# Editing a nanobody against a Prevotella maintenance system killer protein

The target is the maintenance system killer protein from Prevotella, possibly one domain of it: MKQQVKSAIHLKDVQLFLDECQRKRERVWITALTSKGEIHQYDGWLVQSSHWRAGTHDFLNPVSRQIRKVRDVLIFSINGHPVYI

The starting binder is a nanobody, numbered sequentially along its chain: EVQLVESGGGLVQPGGSLRLSCTTSTSLDNFFDLGWYRQAPGKQRELVASILGRFFILYADSMKGRFTISRDNARNTVFLEMNNLTTEDTAVYYCNAKRSEGDTEVVSYWGQGTQVTVSS

All structures and binding outcomes here are predictions, with no affinity measurements behind them.

1. Under the G53N and E105F variant, interaction with the target is predicted to be favoured. In CDR2, G53 only grazes the target, whereas N53 rests against target F17 and hydrogen-bonds to E26, N79 and the R27 backbone. Binder F55 also gains contact with target F17, E20 and C21. CDR3 position 105 makes no lasting contact either way, so asparagine is the likelier contributor, though it is not tested alone. Both swaps are kept, making this the incumbent, the best design so far.

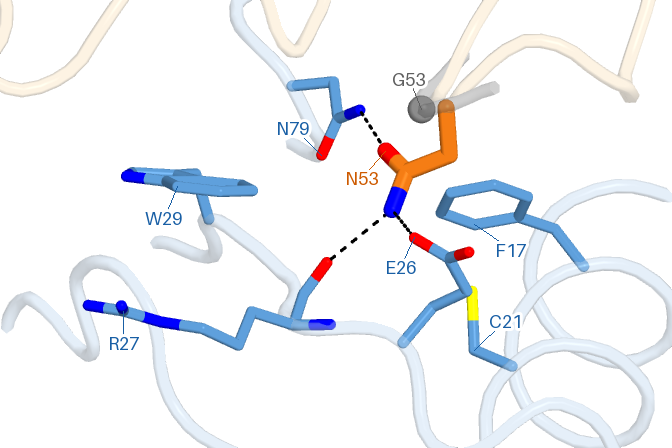
G53N near target F17, E26, R27 and N79, with the old side chain gray, the new one orange and target residues blue. Dashes in these pictures mark polar contacts in a single prediction; the text goes by what most predictions agree on, which may be fewer bonds.

2. With S100P and T104L in CDR3, predicted binding goes down. Proline still touches target W29 but cannot make serine's hydrogen bond to it, while position 104 only brushes target D43 either way. Proline may also constrain the loop, but the swaps' effects cannot be separated. Neither is kept.

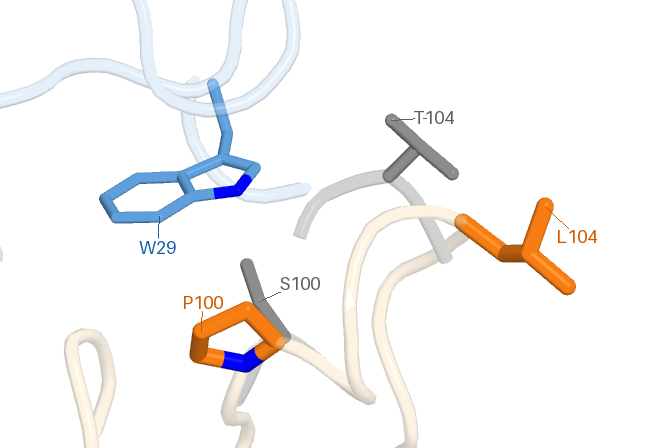
S100P and T104L, with target W29.

3. If D33T is made in CDR1, the binder is expected to bind worse. Aspartate hydrogen-bonds to target H81; threonine still leans on that ring but bonds to the target's N79 backbone instead. Binder F55 also loses target F17, so the cost may extend into CDR2. The incumbent stays.

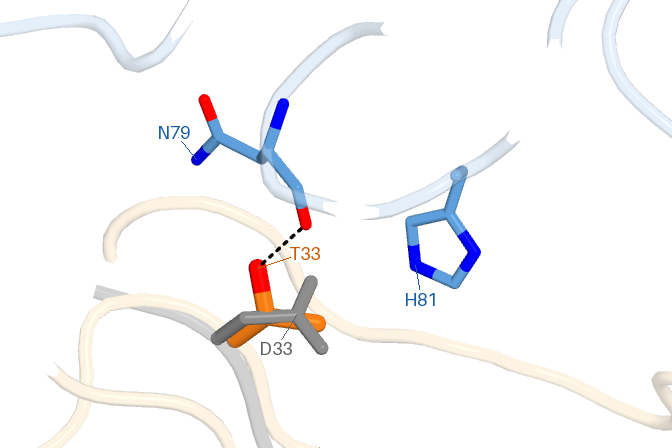
D33T beside target N79 and H81.

4. Following L52V and N53E in CDR2, the binder is predicted to bind far less tightly, with no reliable pose. Valine may be too short to span target F17, N79 and H81 as L52 does, and glutamate would bring negative charge toward target E26. Either could be responsible, and both are dropped.

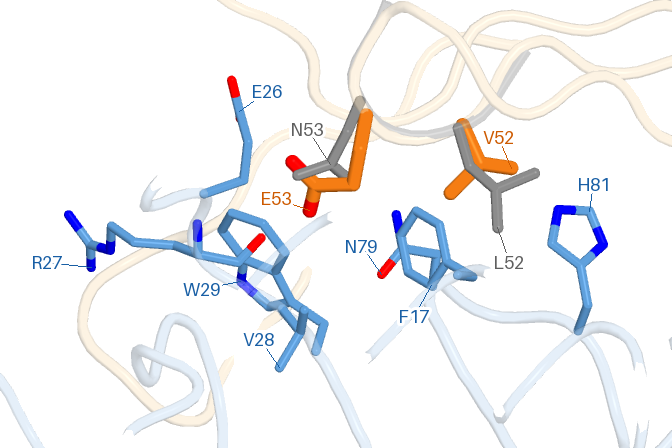
L52V and N53E overlaid on the incumbent's pose, near target F17, E26, N79 and H81.

5. Under F55L and T104S, the modelled interaction is strongly disfavoured. Leucine keeps CDR2 against target E20, C21, K24 and E26 but loses F17, and position 104 stays marginal. These modest contact changes do not explain so large a drop. The incumbent holds.

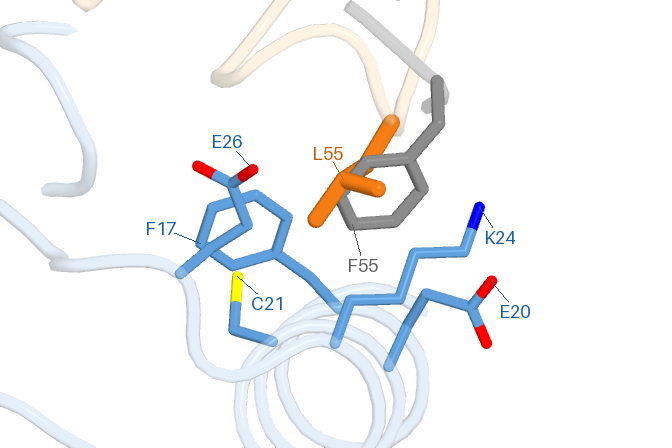
F55L among target F17, E20, C21, K24 and E26.

6. For L52N and T104F, computed binding falls sharply, and no credible complex emerges. Asparagine would put a polar amide where leucine covers target F17, while phenylalanine adds bulk near target D43. Lost hydrophobic contact is a plausible cause, but the pair is rejected without separating them.

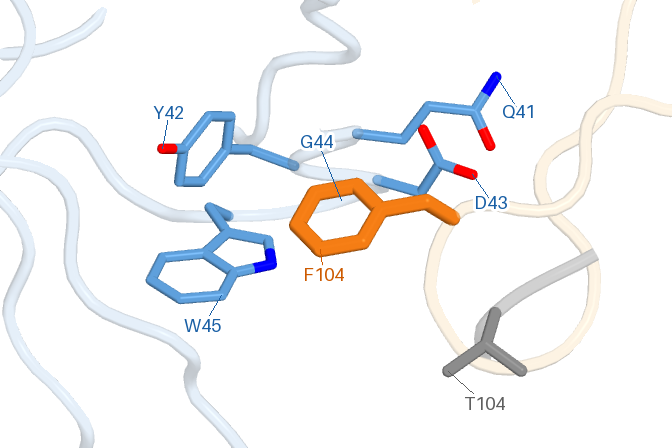
T104F overlaid on the incumbent's pose, near target Q41, Y42 and D43.

7. If L52T and F55Y are made, the binder is expected to bind much worse, and its placement becomes uncertain. Threonine shortens the side chain facing target F17 and H81, and tyrosine adds a hydroxyl to a ring already nestled against the target's helix. Neither swap survives.

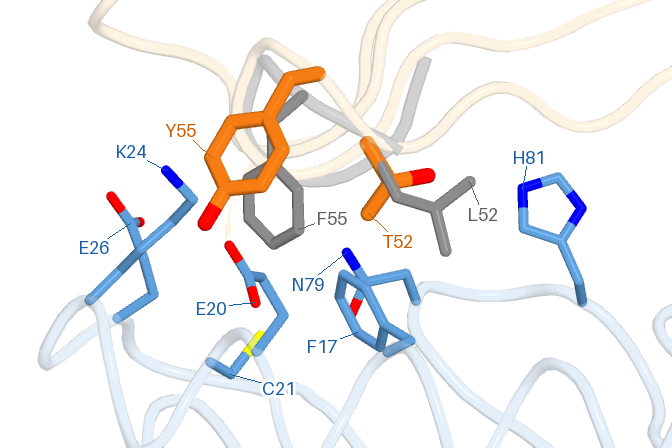
L52T and F55Y overlaid on the incumbent's pose, near target F17, K24 and H81.

8. Following L52F and D103N, predicted binding is far weaker, again without a dependable pose. Binder D103 only skims target D43, so suspicion falls on position 52, where a ring may crowd target F17, N79 and H81. Leucine's shape may matter as well as its hydrophobicity. The incumbent remains.

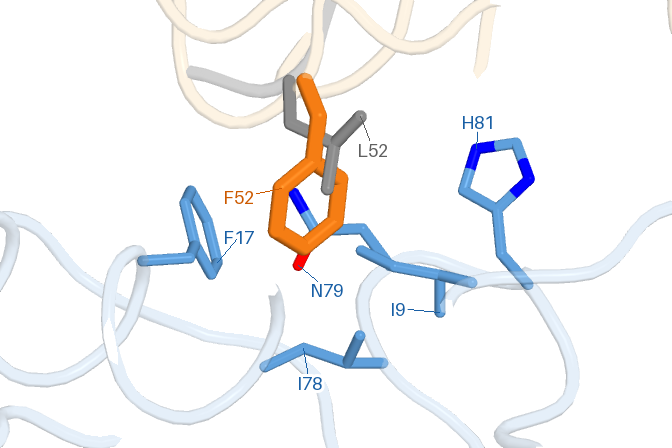
L52F overlaid on the incumbent's pose, near target F17, N79 and H81.

9. Under F55D, interaction is predicted to be disfavoured. Aspartate forms a salt bridge with target K24 but gives up the ring's broad contact from target F17 to E26, and sits near E26's negative charge. With the rest of this binder unchanged, the trade apparently does not pay, and it is declined.

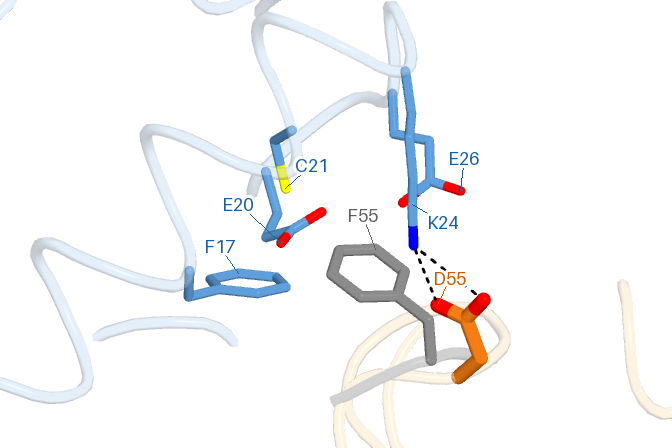
F55D with target F17, E20, C21, K24 and E26.

10. With F32G and N53S, modelled binding drops steeply, and no pose can be trusted. Glycine removes the CDR1 side chain lying against target W29 and N79, and serine probably cannot reach all of N53's hydrogen-bond partners. Both are discarded.

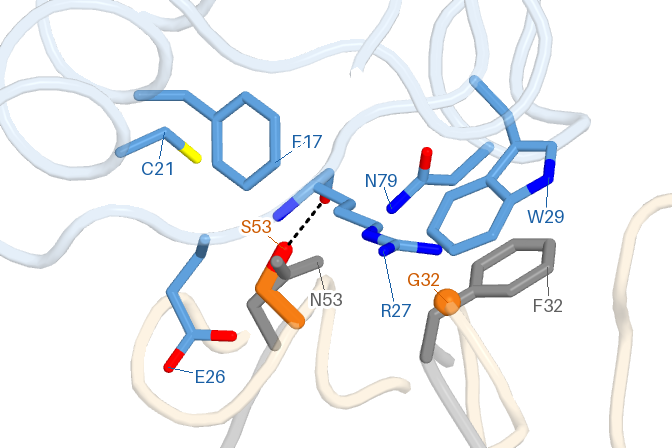
F32G and N53S near target E26, R27, W29 and N79.

11. If F32L and T104D are made, the binder is expected to bind about equally well. Leucine preserves contact with target W29 and N79, though the backbone hydrogen bond to N79 goes and contacts around target H81 rearrange. Binder D104 stays peripheral. Position 32 seems to tolerate a nonaromatic hydrophobe, but the incumbent stands.

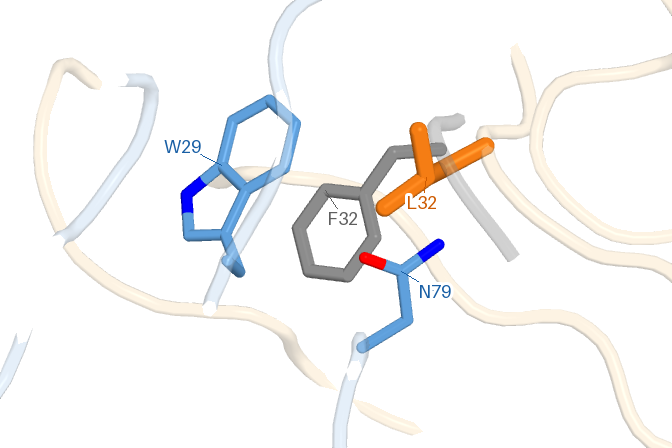
F32L against target W29 and N79.

12. Following D33A and F55G, the binder is predicted to bind far less tightly and finds no convincing pose. Alanine cannot hydrogen-bond to target H81 through its side chain, and glycine offers the target's helix neither packing nor charge. Losing both together may be too much; neither is retained.

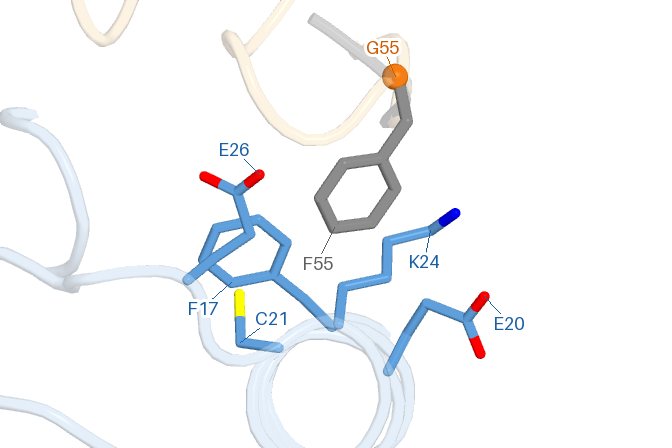
F55G overlaid on the incumbent's pose, near target F17, E20 and K24.

13. Under F56Q and V106L, the computed interaction is heavily disfavoured, leaving the pose unresolved. In CDR2, F56 lies against target D13 and F17, while V106 in CDR3 hardly reaches the target. Replacing the ring with a polar amide is the likelier problem. The incumbent is unchanged.

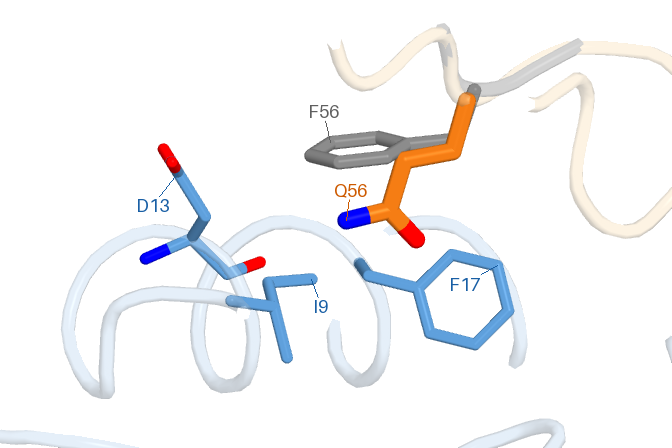
F56Q overlaid on the incumbent's pose, near target I9, D13 and F17.

14. With D33T and F55D together, predicted binding goes up, although each alone lowers it. T33 again hydrogen-bonds to the target's N79 backbone, and D55 pairs with target K24 despite nearby E20 and E26. The pose shifts, and binder S50 gains packing against target H81. The contacts do not fully explain the reversal; perhaps the shift accommodates both swaps, or removing one aspartate offsets adding another. This becomes the incumbent.

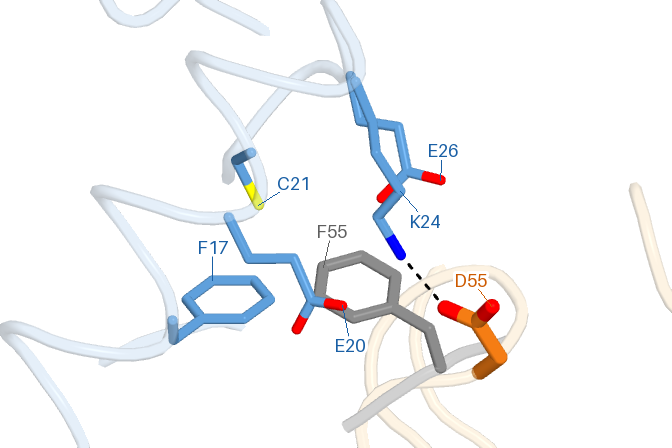
F55D beside target F17, E20, C21, K24 and E26.

15. If N53S and L58R are made in CDR2, the binder is expected to bind much worse, with no settled pose. Serine shortens the hydrogen-bonding side chain at 53. Arginine might pair with target D13, but brings charge where leucine meets hydrophobic target I9. Both are rejected.

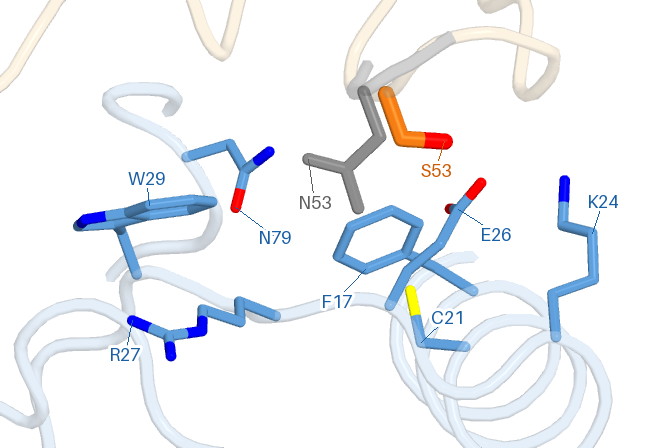
N53S overlaid on the incumbent's pose, near target F17, E26, R27 and N79.

16. Following S100L, the binder is predicted to bind about as tightly as the incumbent. Serine's hydrogen bond, now to target D43, gives way to nonpolar contact with that residue. The pose shifts, gaining framework contacts with target Q4, V5 and S7 while losing some at I78 and H81. These may cancel out, and serine stays.

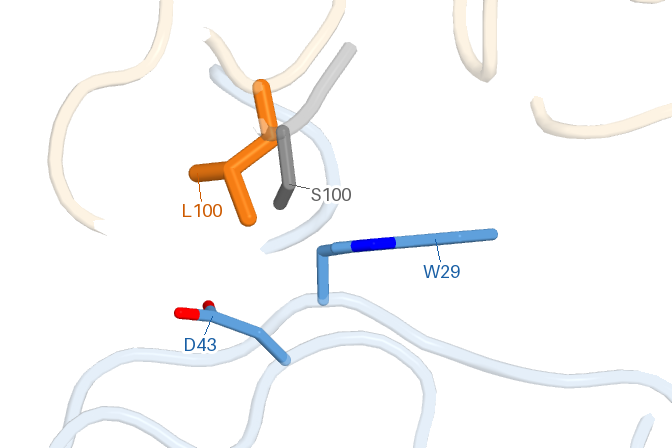
S100L near target W29 and D43.

17. Under L58I, the modelled interaction is favoured. Isoleucine keeps contact with target I9 and lets go of D13. Binder framework residues Y37 and R45 gain contact with target V5, and Y37 with S7, while binder T33 and L52 lose some packing. Branching nearer the backbone may seat the binder better against the target's N-terminal stretch. This variant becomes the incumbent.

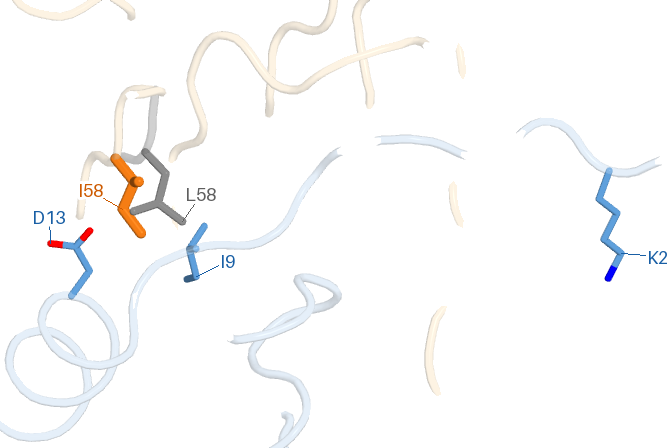
L58I with target K2, I9 and D13.

18. With F32Y, computed binding stays about level. Tyrosine keeps the contact with target W29 and N79 and the backbone hydrogen bond to N79. Its hydroxyl finds no evident partner, and phenylalanine is retained.

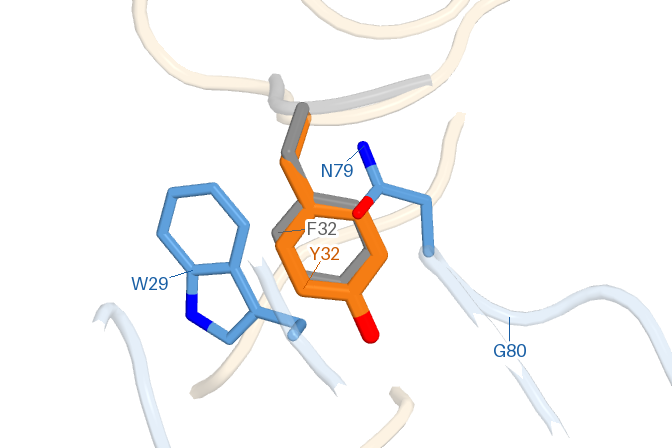
F32Y beside target W29, N79 and G80.

The best design is variant 17, which carries D33T, G53N, F55D, L58I and E105F. It is predicted to bind far better than the start, with a confidently modelled interface: EVQLVESGGGLVQPGGSLRLSCTTSTSLDNFFTLGWYRQAPGKQRELVASILNRDFIIYADSMKGRFTISRDNARNTVFLEMNNLTTEDTAVYYCNAKRSEGDTFVVSYWGQGTQVTVSS

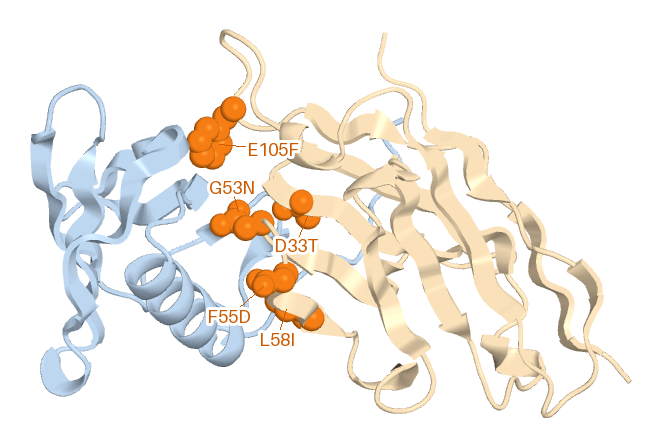
The final complex, with the target pale blue, the binder pale orange and changed side chains as orange spheres.

The predictions favour a binder whose CDR2 covers the target's helix with hydrophobic side chains: leucine at 52 and phenylalanine at 56 against target F17, and isoleucine at 58 against target I9. Beside them, asparagine at 53 hydrogen-bonds to target E26, N79 and the R27 backbone. In CDR1, position 32 suits a sizeable hydrophobe against target W29. Binder T33, bonding to the target's N79 backbone, and D55, pairing with target K24, are favoured only together.

The unedited framework holds target Q3 to S7, with binder R45 and L47 bonding backbone to backbone with K6. In CDR3, position 100 accepts serine or leucine. Binder F105 ends up against target W29 to T31 and Q41 to D43, though its contribution is never isolated.

The predictions argue against replacing binder L52, N53 or F56, or putting glycine at 32 or 55, with the caution that each of those losses comes from a paired swap.